Minibinder design against a C-type lectin domain-containing protein from Percomorphaceae

Target sequence: PIDYTLEFFSNCLTSRAASCPSGWTAYNGRCFLYVPTEMTWADAEKNCLYHGGNLASVHSFEEHHVIQSMILKLTHAYPLTWIGGSDAQQEGTWFWSDGTAFRLQYWAPGQPNNLGSGQHCLLMNFGDHHCSYRKASVCAKKQ

Starting binder: MSEEDKEKAEEILEKIREHADEKRDKIEPEDALGQMQNFASLLVYDLVPEENRQEVEEYLAEPIQELYEEFLEKKKQ

All structures and shifts in binding below were computed, not measured.

1. Predicted binding after F39W+D46I+Q54I: sharply reduced. In the starting design, F39 on helix 2 rested against target Y78, D46 grazed target H65, and Q54 on helix 3 hydrogen-bonded to the backbone of target Y106. The variant could not be placed reliably, and no single change could be blamed.

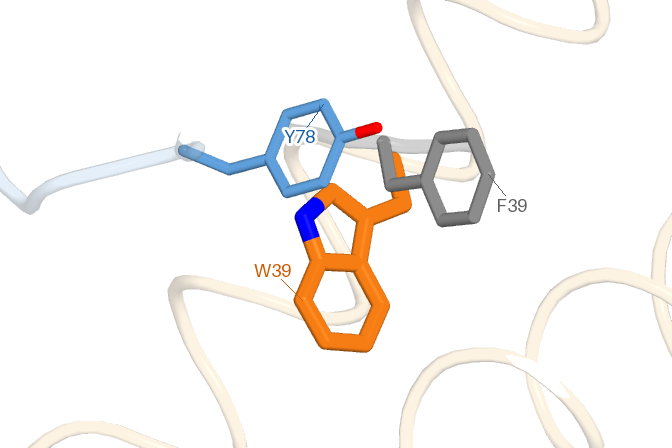
F39W beside target Y78, overlaid on the earlier design's pose, with the old side chain gray, the new one orange and target residues blue. Only one of the repeated predictions is pictured each time, with dashes for its possible hydrogen bonds; the text goes by what most predictions agree on, which may be fewer bonds.

2. The thing to know about Y45M+Q54R was that it greatly weakened the modelled interaction. The ring of Y45, on helix 2, had lain against target E62 and H65. Removing that ring or the Q54 hydrogen bond might have mattered, but no trustworthy complex emerged to show which.

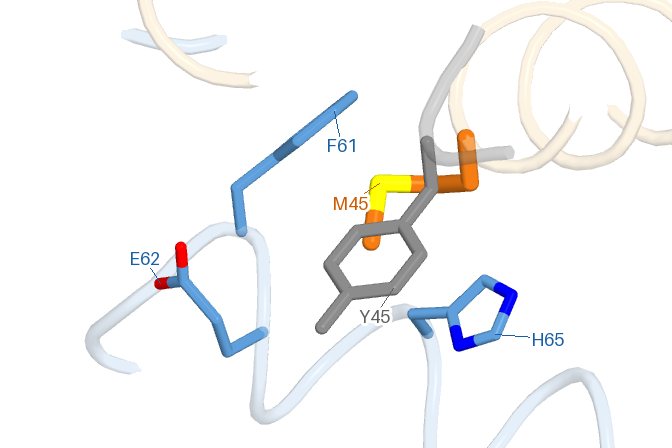
Y45M with target F61, E62 and H65.

3. Evaluated L42T. Predicted verdict: a large loss. L42, on helix 2, had touched target Q68, S69 and Y78, and the variant found no dependable binding mode. Threonine is shorter, more polar and less suited to helices, any of which could have cost it.

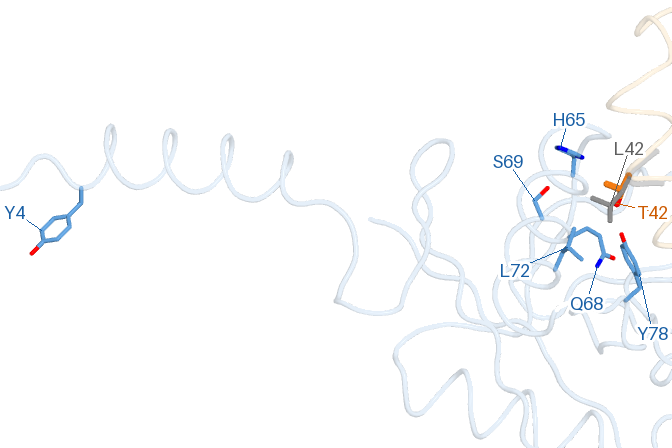
L42T with target H65, Q68, S69, L72 and Y78.

4. Introducing D31V gave a steep decline in computed binding. D31, on helix 2, had formed a salt bridge with target K135. The variant's placement was uncertain, but valine cannot pair with lysine, which suggested that the charge mattered.

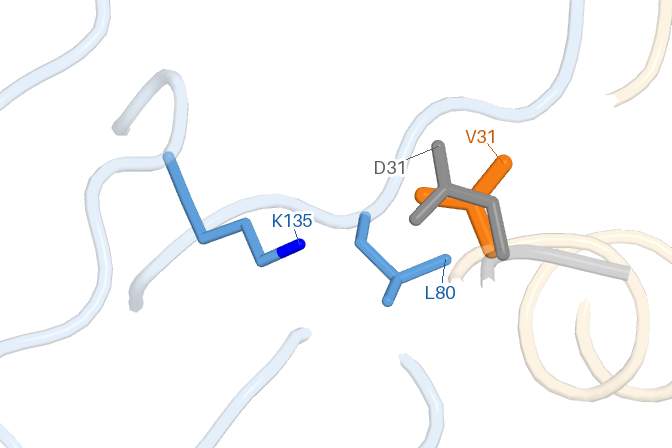
D31V near target L80 and K135, overlaid on the earlier design's pose.

5. The affinity predicted for Q35Y+Y45F+E58K trailed the incumbent's by far. Q35 on helix 2 had lain against target Y78 and P79, Y45 against target E62 and H65, and E58 on helix 3 against target P109. Added bulk, a lost hydroxyl and a reversed charge came together, and without a credible complex the cause stayed open.

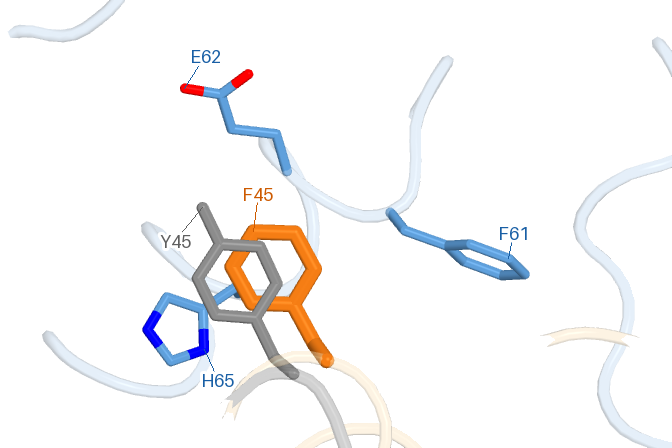
Y45F with target F61, E62 and H65.

6. With F39H, the incumbent was far outperformed in predicted binding. Phenylalanine had only packed against Y78, in a target loop. Histidine kept that contact and added a hydrogen bond to the same residue, so a ring with polar nitrogens appeared to suit the tyrosine better. F39H was carried forward.

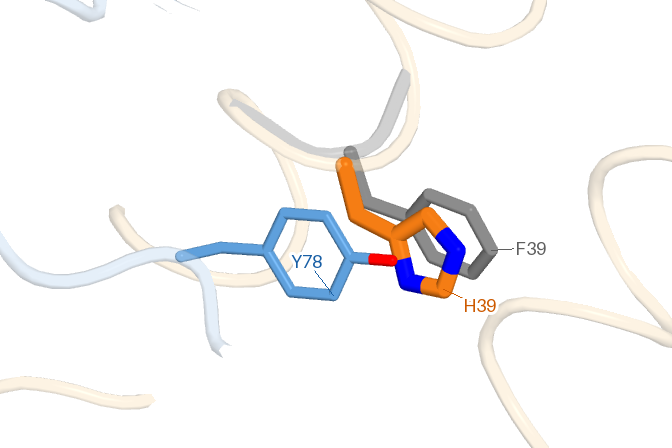
F39H with target Y78.

7. Modelled binding after L42F: reduced. In the incumbent, leucine touched target Q68, L72 and Y78; phenylalanine also reached target H65 and S69. Binder H19 gained contact with target A77, and binder D46 with H65, but binder N38 lost its hydrogen bond to Q68. The larger ring may have disturbed that bond, at a cost the extra packing did not repay.

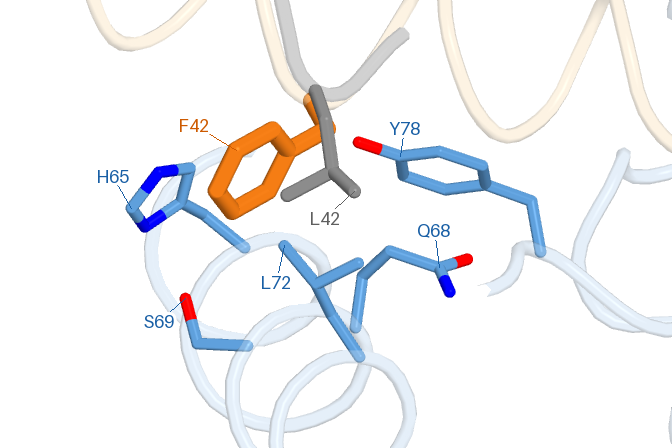
L42F with target H65, Q68, S69, L72 and Y78.

8. The main point about D46L was that it severely weakened the predicted interaction. In this round's incumbent, D46 on helix 2 hydrogen-bonded to target H65, whereas leucine could only lean on it. Binder N38 also lost its bond to target Q68, and binder L42 left target L72 and Y78. The aspartate probably helped hold helix 2 in position against the target helix.

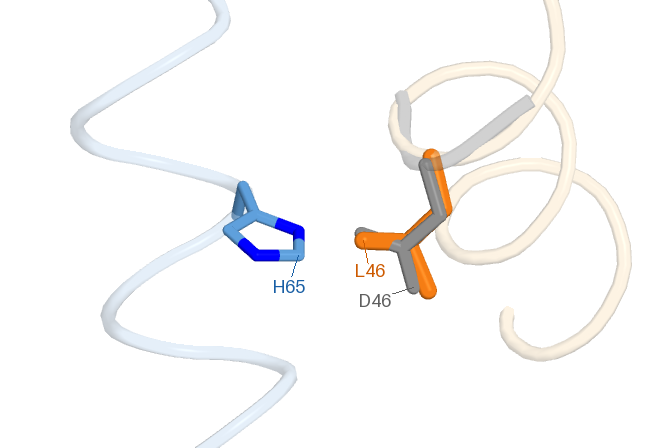
D46L with target H65.

9. Assessed Q35E+S41M. Computed verdict: a gain. E35 touched target Y78 and P79 just as glutamine had. S41, on helix 2, had hardly reached target H64, while the long, flexible methionine settled against target H64, A108, N125 and F126. Binder D46 added packing on target H65, though binder L42 lost target L72 and Y78. Filling space at 41 seemed the likelier cause, but neither change was tested alone. Both entered the incumbent.

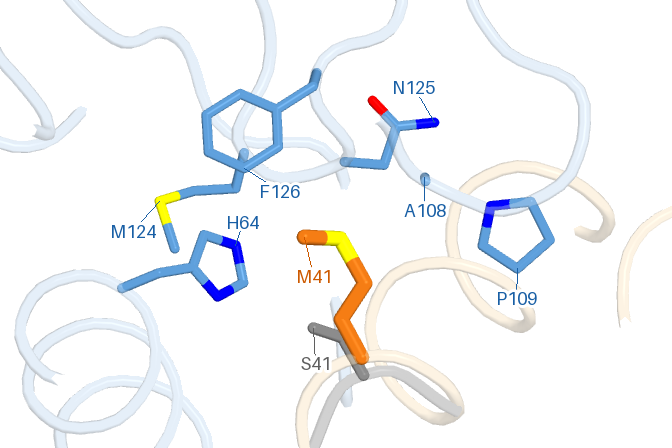
S41M with target H64, A108, P109, M124, N125 and F126.

10. Introducing D31Y+Q37I+L60H brought a large drop in expected binding. D31 had touched target L80 and paired with target K135. Q37, on helix 2, had packed against target A108 and P109 and hydrogen-bonded to target Q111, N125 and the P109 backbone. L60, on helix 3, had also rested on P109. No reliable complex was found; the new side chains could reproduce neither the salt bridge nor glutamine's bonds, but each change's share was unknown.

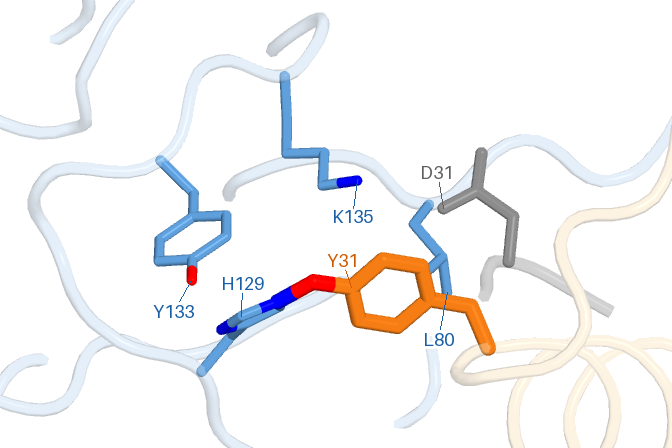
D31Y with target L80, H129, Y133 and K135.

11. The modelled affinity with Y45S fell short of the incumbent's. Tyrosine had spanned F61, E62 and H65 on the target helix, and serine reached only H65. Binder L42 picked up target H65 and S69, apparently too little to replace the ring's broad coverage.

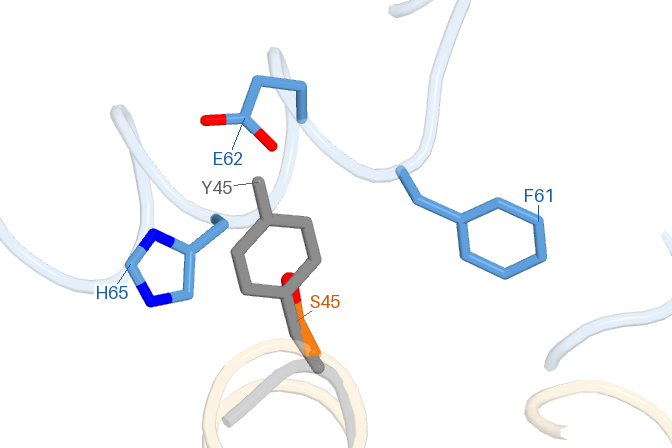
Y45S with target F61, E62 and H65.

12. With L42Q+D46Y+R53F, the incumbent remained the better predicted binder. Q42 kept leucine's contact with target Q68 and added hydrogen bonds to target H65 and S69. Y46 still touched H65 but lost aspartate's hydrogen bond. F53, on helix 3, lay against target F61 as arginine had. The lost bond at 46 echoed round 8, although its effect was not isolated here.

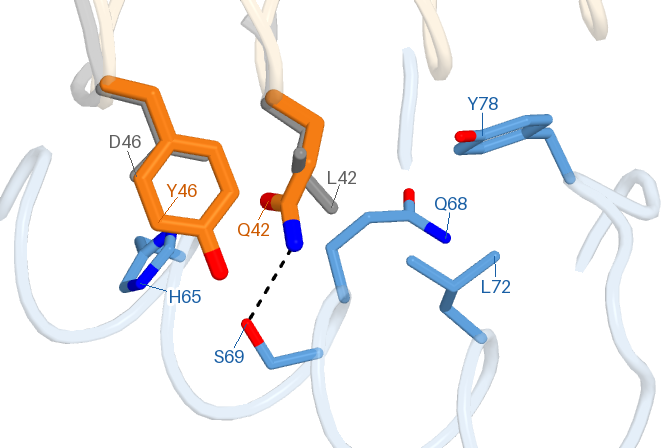
L42Q+D46Y with target H65, Q68, S69, L72 and Y78.

13. Computed binding after D31M: greatly reduced. Methionine preserved the contact with target L80 but gave up the salt bridge to target K135, and binder L42 regained target L72. Taken with D31V, this pointed to charge, more than packing, as the contribution of position 31.

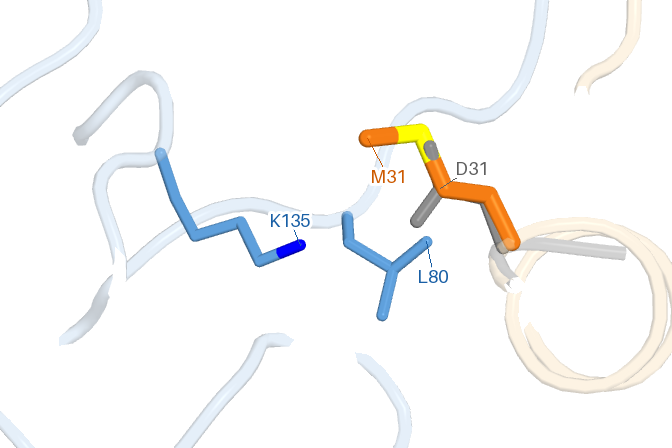
D31M with target L80 and K135.

14. The thing to note about K23R+N52D+Y68E was that it strengthened the predicted interaction. K23, on helix 1, had only brushed target H76, whereas arginine rested against target A77. Binder positions 52 and 68, on helix 3, made no lasting target contact before or after, and binder Q54 gained contact with target P109. Arginine's reach may have helped, as might indirect effects of the new acids. All three changes were kept.

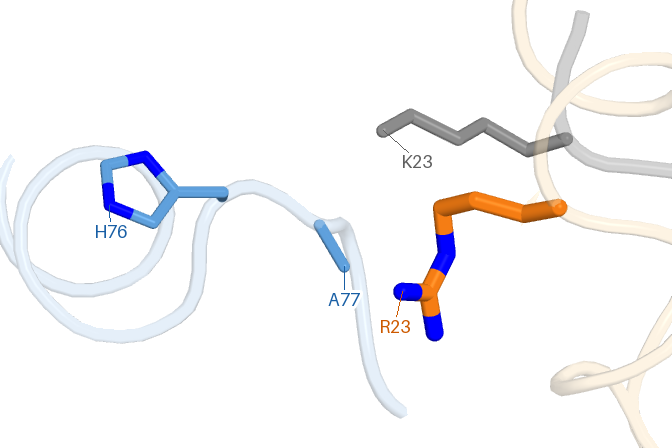
K23R with target H76 and A77.

15. Evaluated E35Q+L42F. Predicted verdict: a loss. Restoring glutamine left position 35 against target Y78 and P79. Leucine at 42 had touched only target Q68, and phenylalanine again spread over target H65, Q68, S69, L72 and Y78. Binder N38 lost both its hydrogen bond and its packing with Q68, and binder Q54 left target P109. The resemblance to round 7 implicated the ring, though the reversion may have contributed.

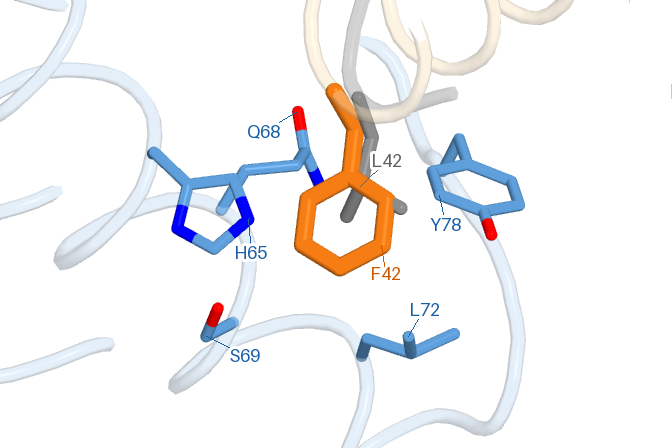
L42F with target H65, Q68, S69, L72 and Y78.

16. Introducing G34L+D46F produced a marked fall in modelled binding. G34, on helix 2, had been just within reach of target L80 and N125, and D46 had packed against and hydrogen-bonded to target H65. The variant had no convincing placement. Leucine may have crowded the target loops, and phenylalanine could not supply the bond, but these effects were not separated.

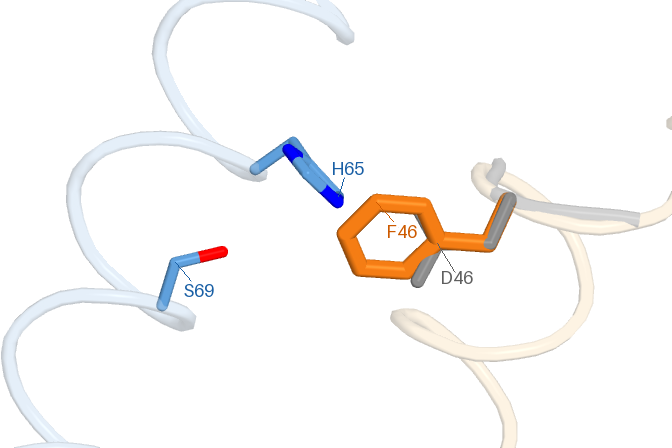
D46F near target H65 and S69, overlaid on the earlier design's pose.

The best design came from round 14 and carried K23R+Q35E+F39H+S41M+N52D+Y68E. It was predicted to bind far better than the start, with a confidently modelled interface.

Final binder: MSEEDKEKAEEILEKIREHADERRDKIEPEDALGEMQNHAMLLVYDLVPEEDRQEVEEYLAEPIQELEEEFLEKKKQ

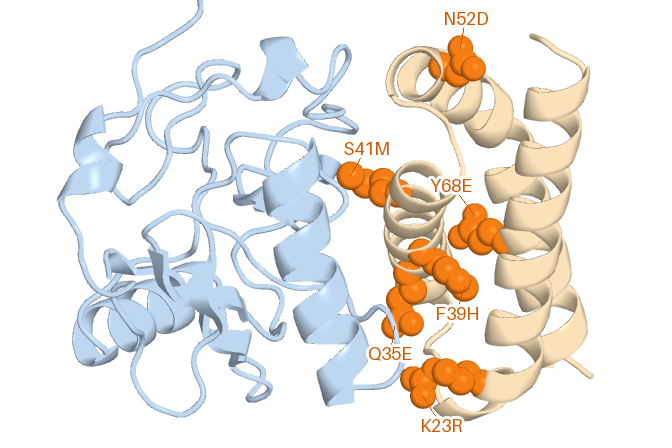
The final complex, with the target pale blue, the binder pale orange and side chains that differ from the start as orange spheres.

For this target, the predictions favored an interface carried by binder helix 2 and secured by polar partners: an acid at 31 for target K135, histidine at 39 for target Y78, and aspartate at 46 for target H65. Binder N38, never varied, bonded to target Q68 and the backbone of target Y78, P79 and N125, while binder Q37 also bonded to N125.

The favored packing came from leucine at 42 beside target Q68 and tyrosine at 45 across target F61, E62 and H65. Methionine at 41, against target H64, N125 and F126, and arginine at 23, against target A77, had support only in combination with other changes.

The predictions argued against hydrophobic replacements at 31 or 46, threonine or phenylalanine at 42, and shrinking 45 to serine. Extra packing was a poor trade when it came with the loss of the bond between binder N38 and target Q68.